User: What does this antibody's binding surface look like on its target, the DUF3194 domain-containing protein from Thermoprotei? These are the sequences I have, numbered sequentially along each chain rather than by an antibody scheme.
Target: MQVKKIAENQKIKTIETTSNAISDFLETYVEKGLLKDYEISVNLSDDWPYTLDIEIICNPSPLASKELINDIIEKALSLGFEKAKEIFSEIGLIEV
Starting antibody, VH then VL: VH: EVQLVESGGGLVQPGGSLRLSCAASGFTLRSYYTHWVRQAPGKGLEWVAAIRTRAGTTYYADSVKGRFTISADTSKNTAYLQMNSLRAEDTAVYYCSRSRKNQPLDVWGQGTLVTVSS VL: DIQMTQSPSSLSASVGDRVTITCRASQDINIKLAWYQQKPGKAPKLLIYSIVLLHSGVPSRFSGSRSGTDFTLTISSLQPEDFATYYCQQSWNYPWTFGQGTKVEIK

Co-folded model of the target and the binder:
Amino acid sequence: MQVKKIAENQKIKTIETTSNAISDFLETYVEKGLLKDYEISVNLSDDWPYTLDIEIICNPSPLASKELINDIIEKALSLGFEKAKEIFSEIGLIEV
Amino acid sequence: EVQLVESGGGLVQPGGSLRLSCAASGFTLRSYYTHWVRQAPGKGLEWVAAIRTRAGTTYYADSVKGRFTISADTSKNTAYLQMNSLRAEDTAVYYCSRSRKNQPLDVWGQGTLVTVSS
Amino acid sequence: DIQMTQSPSSLSASVGDRVTITCRASQDINIKLAWYQQKPGKAPKLLIYSIVLLHSGVPSRFSGSRSGTDFTLTISSLQPEDFATYYCQQSWNYPWTFGQGTKVEIK
């Protein structure tokens, strides 16, 4: 992997595309009536080595057990990190 | 095909009322924000109102607050804009549009004309 | 309320020209800046969101950038179908607000 400073536009792409993928997943549970709402925070550190932080807060409906909500959050986190890995590979790596 | 179709525009006198409809097809309104955006003849775009359809949370531009009410009927997959106490400056083409949470307006209808004049 | 100020209000250009449109926000809008294209008698179409992300189906000749609270839409090589009015829009705070528009005309 080539060490490269990521441009601000590439950071925005990573953050928003990751957030959108998580949002698409969580919206299916809002549609099912298991979540009332959710909040997503995706942050990428300013400089190398880049770290990705994803926080998800779900506001469950009364129909959803605590165990189901935790499983939803774990799946959403996994999806988010996988999506960010794909984007990093596309925009941050130049093999010389 | 994802589509929004507005209806209910027409000619109305000042002080009158009109209800616009926005019918959605190819997707369900329940998981989206529905917005109304208007454009006076020869002028720019003005955001008017939004609703989070599942929660019923609403937002309004100051120019219409207290006069306009946005609503949705998820069983009909249709949003509405109730316009009361209409004024000449409300004359515009009214577009409905949709967004995801914290995202811009990605699908637009073709608009319906509202004319407010004596 | 957040004001969005576009410049220029109009411009004339030829096919193949590089076109740049600027939008300034009256306060910080984070990354919640979009660009729309509107042709006469038609609804607006989303071009760019989050400053830089191309909406599905938008040609790569369109690009967006930021310097502070100044946002720029660039068309790298103007095509006949690009003659339209362009609007910036912030979705950071309600009420959402648009710029006044920039009309791109045939020279």

Advisor: It is one face of a helix plus the strand that follows it. The target's helix offers acids (Glu8, Glu16, Glu27, Glu31) around a greasy spot at Ile12 and Ile15, and its strand adds Asp37, Tyr38 and a polar stretch from Ser41 to Asn43. In the starting model, the light chain covers the early helix: L:Ile31 and L:Val52 lie against Ile12, while L:Lys32 and L:Arg66 pair with Glu16 and Glu8. The heavy chain takes the later helix and the strand, with H:Lys101 bridging Asp37 and Glu39. The structures here are computed, and so is every verdict on whether a mutation helps, hurts or leaves binding unchanged; nothing was measured.

User: Start with CDR-L2. What happens with L:Leu53 to Phe?

Advisor: This mutant ranks far better than the starting design and becomes the incumbent. Leu53 already lies against the target's Lys13 and Glu16, and Phe53 stays on both. A likely reason is that the larger aromatic ring covers more of the helix. Other contacts shift too: L:Asn30 gains hydrogen bonds to Asn43 and to the backbone of Val42, while the salt bridges from H:Arg100 to Asp24 and L:Lys32 to Glu16 disappear.

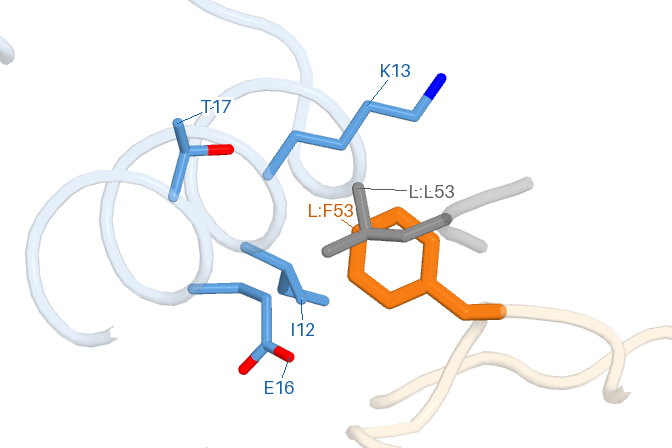
L:Leu53 to Phe, with the old side chain in gray, the new one in orange and the target's Ile12, Lys13, Glu16 and Thr17 in blue. Dashes in these pictures mark polar contacts in a single prediction; the discussion ignores those that don't recur across predictions.

User: Next door in the same loop, how does L:Ser50 to Met fare on that incumbent?

Advisor: It ranks worse, so the incumbent stays. Ser50 hydrogen-bonds to the target's Glu16; Met50 can only lie against it. Trading a small polar group for a greasy one beside a charged acid probably costs more than the added bulk returns. New heavy-chain contacts, including a salt bridge from H:Arg52 to Glu31, don't rescue the prediction.

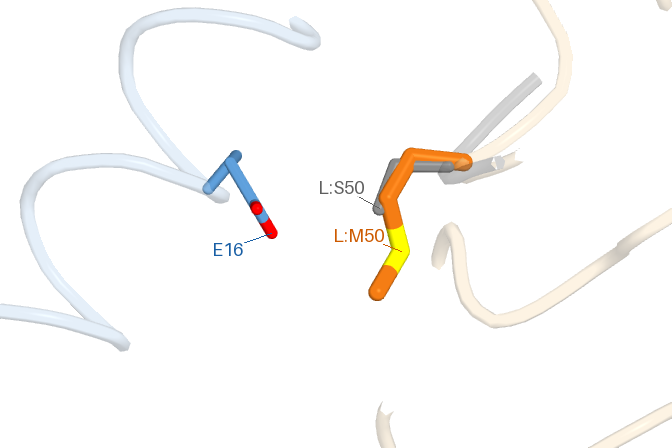
L:Ser50 to Met beside the target's Glu16.

User: Over to CDR-H2. What about H:Arg52 to Asn?

Advisor: The two rank about the same, and the incumbent is kept. Arg52 bridges the target's Glu27 and Asp37, whereas the shorter, uncharged Asn52 makes only slight contact with Lys36 and Asp37. The loss may be cushioned by H:Arg54, which picks up a salt bridge with Glu27 in the mutant.

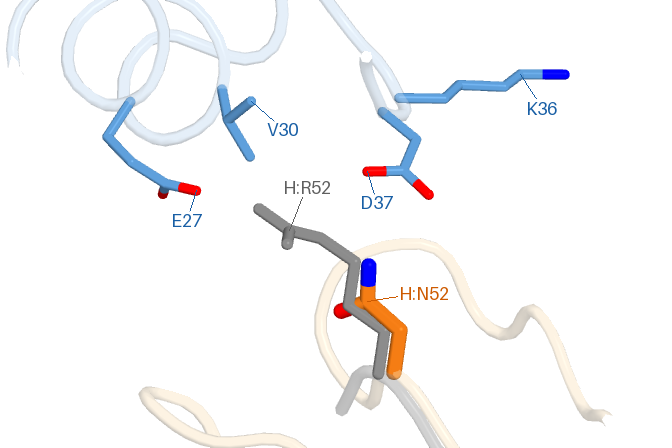
H:Arg52 to Asn, with the target's Glu27, Val30, Lys36 and Asp37.

User: Now a double mutant in the light chain: L:Tyr49 to Trp, at the framework edge of CDR-L2, together with L:Ser50 to Gly.

Advisor: The pair ranks worse than the incumbent and is dropped. Trp49 settles against the target's Glu16, which Tyr49 only grazes. Gly50, having no side chain to offer, gives up the hydrogen bond to Glu16 and is left with a faint touch on Ile12. That lost bond is a plausible cause, but the two mutations came together and can't be judged separately.

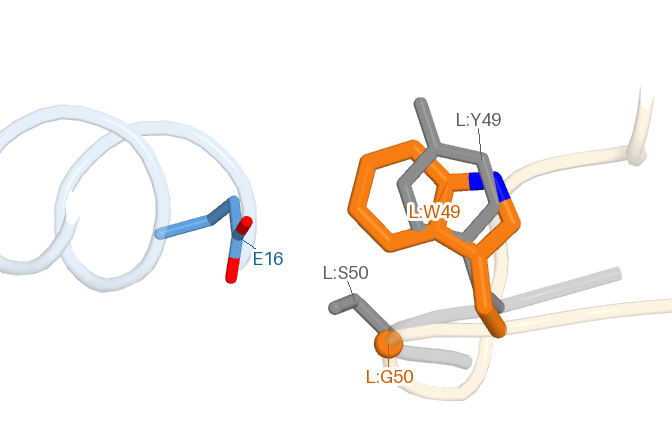
L:Tyr49 to Trp and L:Ser50 to Gly near the target's Glu16.

User: And H:Arg30 to Met, in CDR-H1?

Advisor: No real difference: the mutant ranks level with the incumbent, which stays in place. Arg30 forms a salt bridge with the target's Glu31, and Met30 has no lasting contact at all. The salt bridge perhaps adds little to predicted binding by itself, though the contacts don't show why.

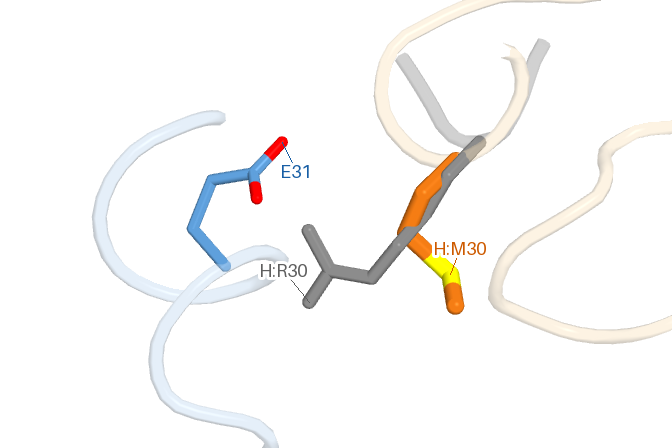
H:Arg30 to Met, with the target's Glu31.

User: Back in CDR-L2, what does L:Ile51 to Phe do?

Advisor: It ranks far worse, and the incumbent holds. Ile51 nestles against the target's Ile12. For the Phe51 mutant, the model can't place the antibody reliably, so there are no new contacts to compare. Phe is hydrophobic too, so a loss of greasiness can't be the explanation; the cause stays open.

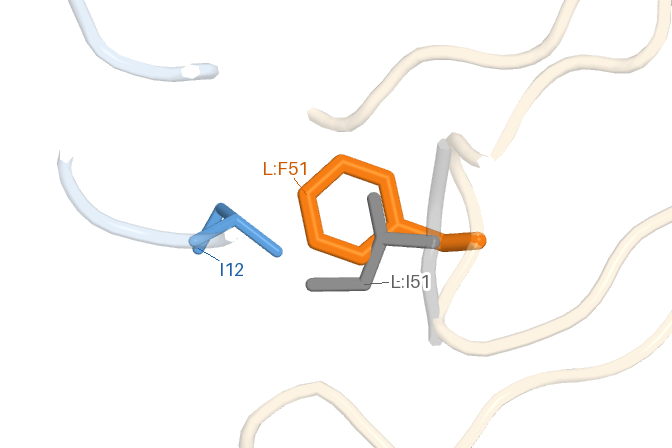
L:Ile51 to Phe, with the target's Ile12.

User: What about L:Asn30 to Ile, in CDR-L1?

Advisor: That ranks worse, leaving the incumbent unchanged. Asn30 hydrogen-bonds to the target's Asn43 and to the backbone of Val42. Ile30 rests on Ile15 and Asn43 instead, but its side chain can't form hydrogen bonds, which probably matters on this polar part of the strand. Extra heavy-chain contacts with Val30, Lys36 and Asp37 don't make up the difference.

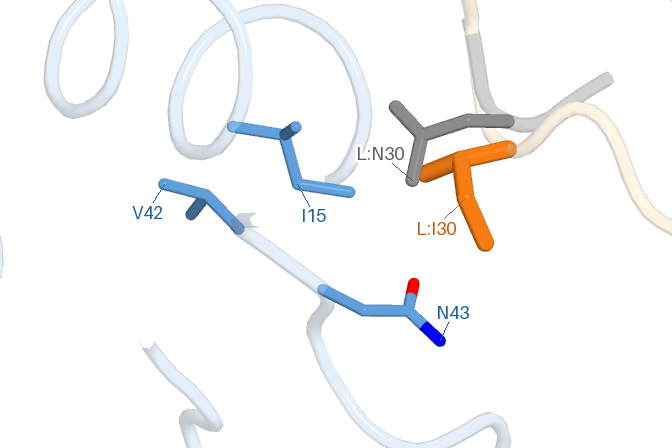
L:Asn30 to Ile, with the target's Ile15, Val42 and Asn43.

User: Returning to L:Ile51, how does Gln do there?

Advisor: L:Ile51 to Gln ranks far worse, so Ile51 remains in the incumbent. Again the predicted placement is unreliable, and no contacts can be read from it. Here a simple reason is available: Gln is close to Ile in size but polar, so it is likely a poor partner for the target's greasy Ile12.

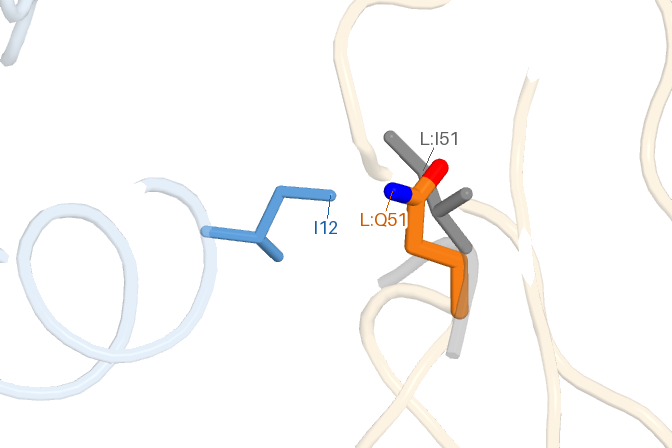
L:Ile51 to Gln, with the target's Ile12.

User: Another at L:Ser50, this time to Tyr. It's bulky, but it keeps a hydroxyl.

Advisor: L:Ser50 to Tyr ranks worse, and the incumbent carries on. Tyr50 lies against the target's Glu16 but makes no hydrogen bond to it, so having a hydroxyl isn't enough. Serine's small size may be part of what suits this spot. H:Tyr33 gains a hydrogen bond to Asp37 and H:Ala55 a contact with Lys36, without reversing the result.

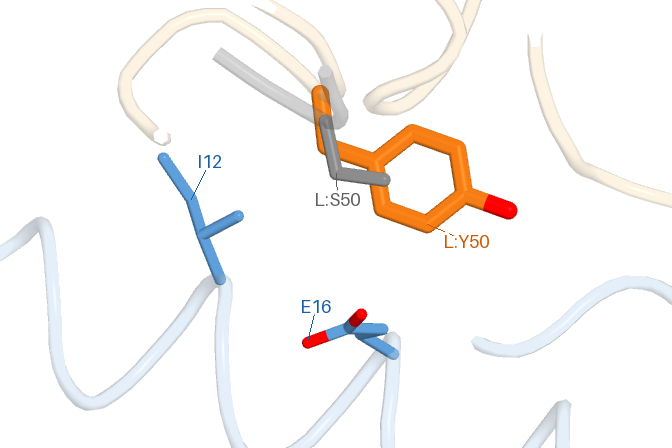
L:Ser50 to Tyr, with the target's Ile12 and Glu16.

User: In CDR-H2, H:Tyr59 to Asn?

Advisor: It ranks about the same, and the incumbent is retained. Tyr59 only grazes the target's Asp37, and Asn59 makes no lasting contact. With so little there to lose, a neutral prediction is unsurprising.

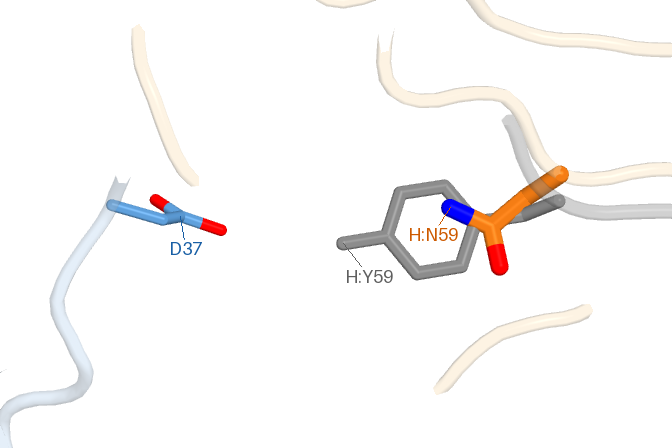
H:Tyr59 to Asn, with the target's Asp37.

User: Now two tyrosines at once: H:Lys101 to Tyr in CDR-H3 and L:Ile51 to Tyr in CDR-L2.

Advisor: Together they rank worse than the incumbent, which stays. Lys101 bridges the target's Asp37 and Glu39, and also contacts Tyr38. Tyr101 covers Ser23, Tyr38, Glu39 and Ile40 and hydrogen-bonds to the backbone of Ile40, but it has no positive charge for those acids, which may be the cost. Tyr51 still touches Ile12 and adds a hydrogen bond to Glu8. Nothing here separates the two effects.

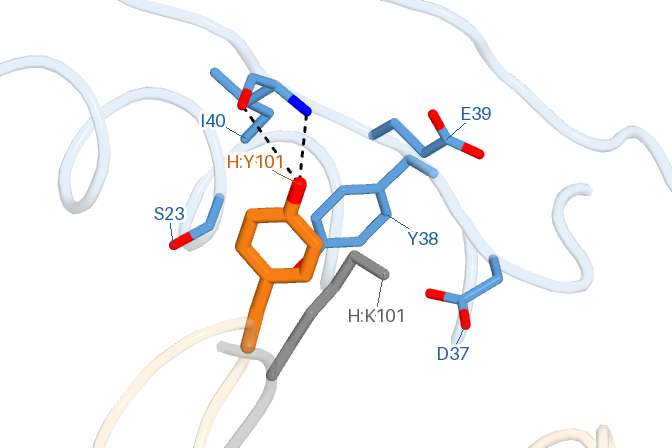
H:Lys101 to Tyr, with the target's Ser23, Asp37, Tyr38, Glu39 and Ile40.

User: Another pair, both in the heavy chain: H:Arg54 to Lys in CDR-H2 and H:Gln103 to Arg in CDR-H3.

Advisor: This double mutant ranks better and becomes the incumbent. Arg54 hydrogen-bonds to the backbone of the target's Val30 and Glu31, while Lys54 merely brushes them. Gln103 hydrogen-bonds to Asn20; Arg103 instead forms a salt bridge with Glu16, a sensible match of opposite charges. H:Tyr33 also engages Asp37, though L:Ser50 loses its bond to Glu16. The new salt bridge may help, but the gain belongs to the pair.

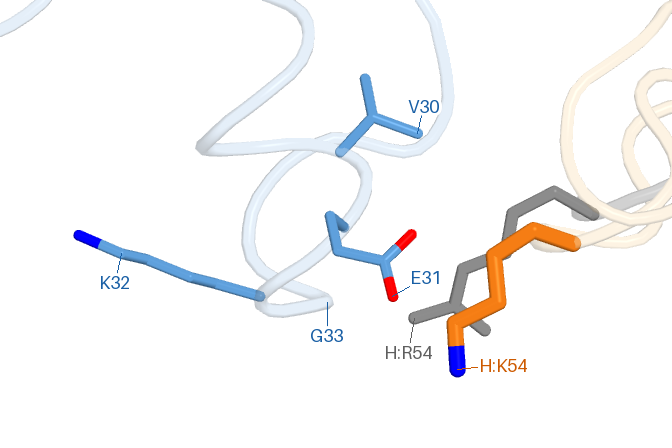
H:Arg54 to Lys, with the target's Val30, Glu31, Lys32 and Gly33.

User: On this new incumbent, what if L:Phe53 goes back to Leu?

Advisor: The reversion ranks far worse, so Phe53 stays. Phe53 covers the target's Ile12, Lys13 and Glu16; Leu53 keeps the last two but loses Ile12. The smaller side chain probably leaves part of that greasy spot uncovered. The salt bridge from H:Arg30 to Glu31 goes as well, while H:Arg52 gains one with Asp37.

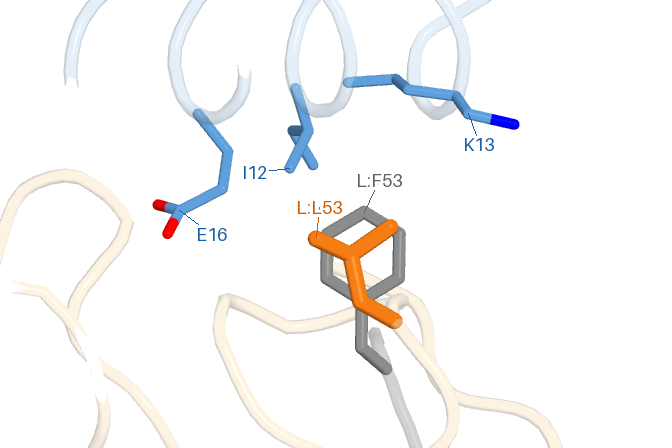
L:Phe53 to Leu, with the target's Ile12, Lys13 and Glu16.

User: And H:Tyr33 to Asp, in CDR-H1? That puts an acid near the target's acidic patch.

Advisor: Even so, it ranks better and is the new incumbent. Tyr33 hydrogen-bonds to the target's Asp37 and lies against it; Asp33 has no lasting contact with the target. The benefit seems to be indirect: H:Arg52 now forms a salt bridge with Asp37, and H:Lys54 forms one with Glu27. Removing the bulky Tyr may free Asp37 for Arg52, though H:Lys101 loses its bridge to Glu39, and the contacts don't settle the matter.

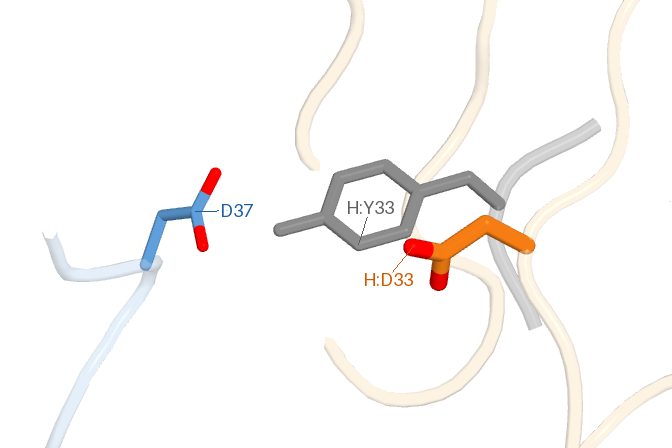
H:Tyr33 to Asp, with the target's Asp37.

User: Next, H:Thr57 to Tyr in CDR-H2 with L:Asn30 to Leu in CDR-L1.

Advisor: The pair ranks far worse, and the incumbent survives. Thr57 hydrogen-bonds to the backbone of the target's Lys36; Tyr57 only lies against that residue. Leu30 gives up the hydrogen bonds to Asn43 and the Val42 backbone for a contact with Ser41. A greasy side chain is probably a poor fit there, as with Ile30, but how much each mutation contributes is unknown.

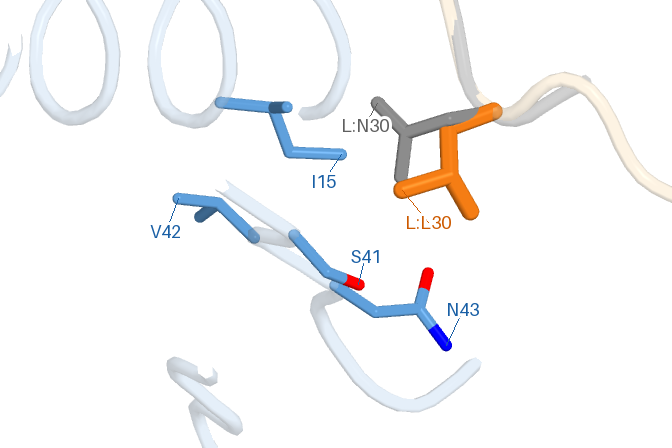
L:Asn30 to Leu, with the target's Ile15, Ser41, Val42 and Asn43.

User: Which design is the overall best, then?

Advisor: The one carrying L:Leu53 to Phe, H:Arg54 to Lys, H:Gln103 to Arg and H:Tyr33 to Asp. It ranks far better than the start, with a confidently predicted interface, though whether it really binds is unknown.
Final antibody, VH then VL: VH: EVQLVESGGGLVQPGGSLRLSCAASGFTLRSYDTHWVRQAPGKGLEWVAAIRTKAGTTYYADSVKGRFTISADTSKNTAYLQMNSLRAEDTAVYYCSRSRKNRPLDVWGQGTLVTVSS VL: DIQMTQSPSSLSASVGDRVTITCRASQDINIKLAWYQQKPGKAPKLLIYSIVFLHSGVPSRFSGSRSGTDFTLTISSLQPEDFATYYCQQSWNYPWTFGQGTKVEIK

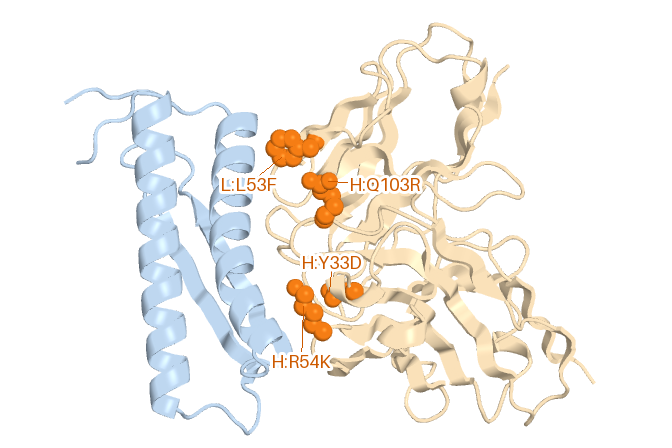
The whole final complex, with the target in pale blue, the antibody in pale orange and the side chains that differ from the start as orange spheres.

User: So what does this target want from a binder?

Advisor: On the early helix, the predictions favor a greasy light-chain patch over Ile12: Phe at L:53, clearly preferred to Leu in both directions, and Ile at L:51, where Phe and Gln rank far worse and Tyr is seen only in a losing pair. L:Ser50 should stay small and polar; Met and Tyr both rank worse, although its bond to Glu16 isn't indispensable, since the incumbent improves even as that bond is lost.

On the strand, L:30 wants a side chain that can hydrogen-bond, such as Asn, to reach Asn43 and the Val42 backbone. Ile ranks worse there, and Leu fails as part of a pair.

Against the acids, positive charge from the heavy chain looks useful. In the final model, H:Arg52 and H:Lys54 reach Glu27, with Arg52 also pairing with Asp37 and Lys54 with Glu31, while H:Lys101 holds Asp37. No single salt bridge is proven essential: losing the charge at H:30 or H:52 is neutral in the earlier incumbent. H:Thr57 and H:Lys101 are best left alone, with the caution that each was changed only alongside another residue.

What to avoid is grease on the polar strand, polar groups over Ile12, and bulk at L:50. H:33 adds a subtler lesson: a residue that touches the target can still be worth replacing if its neighbours then make better contacts.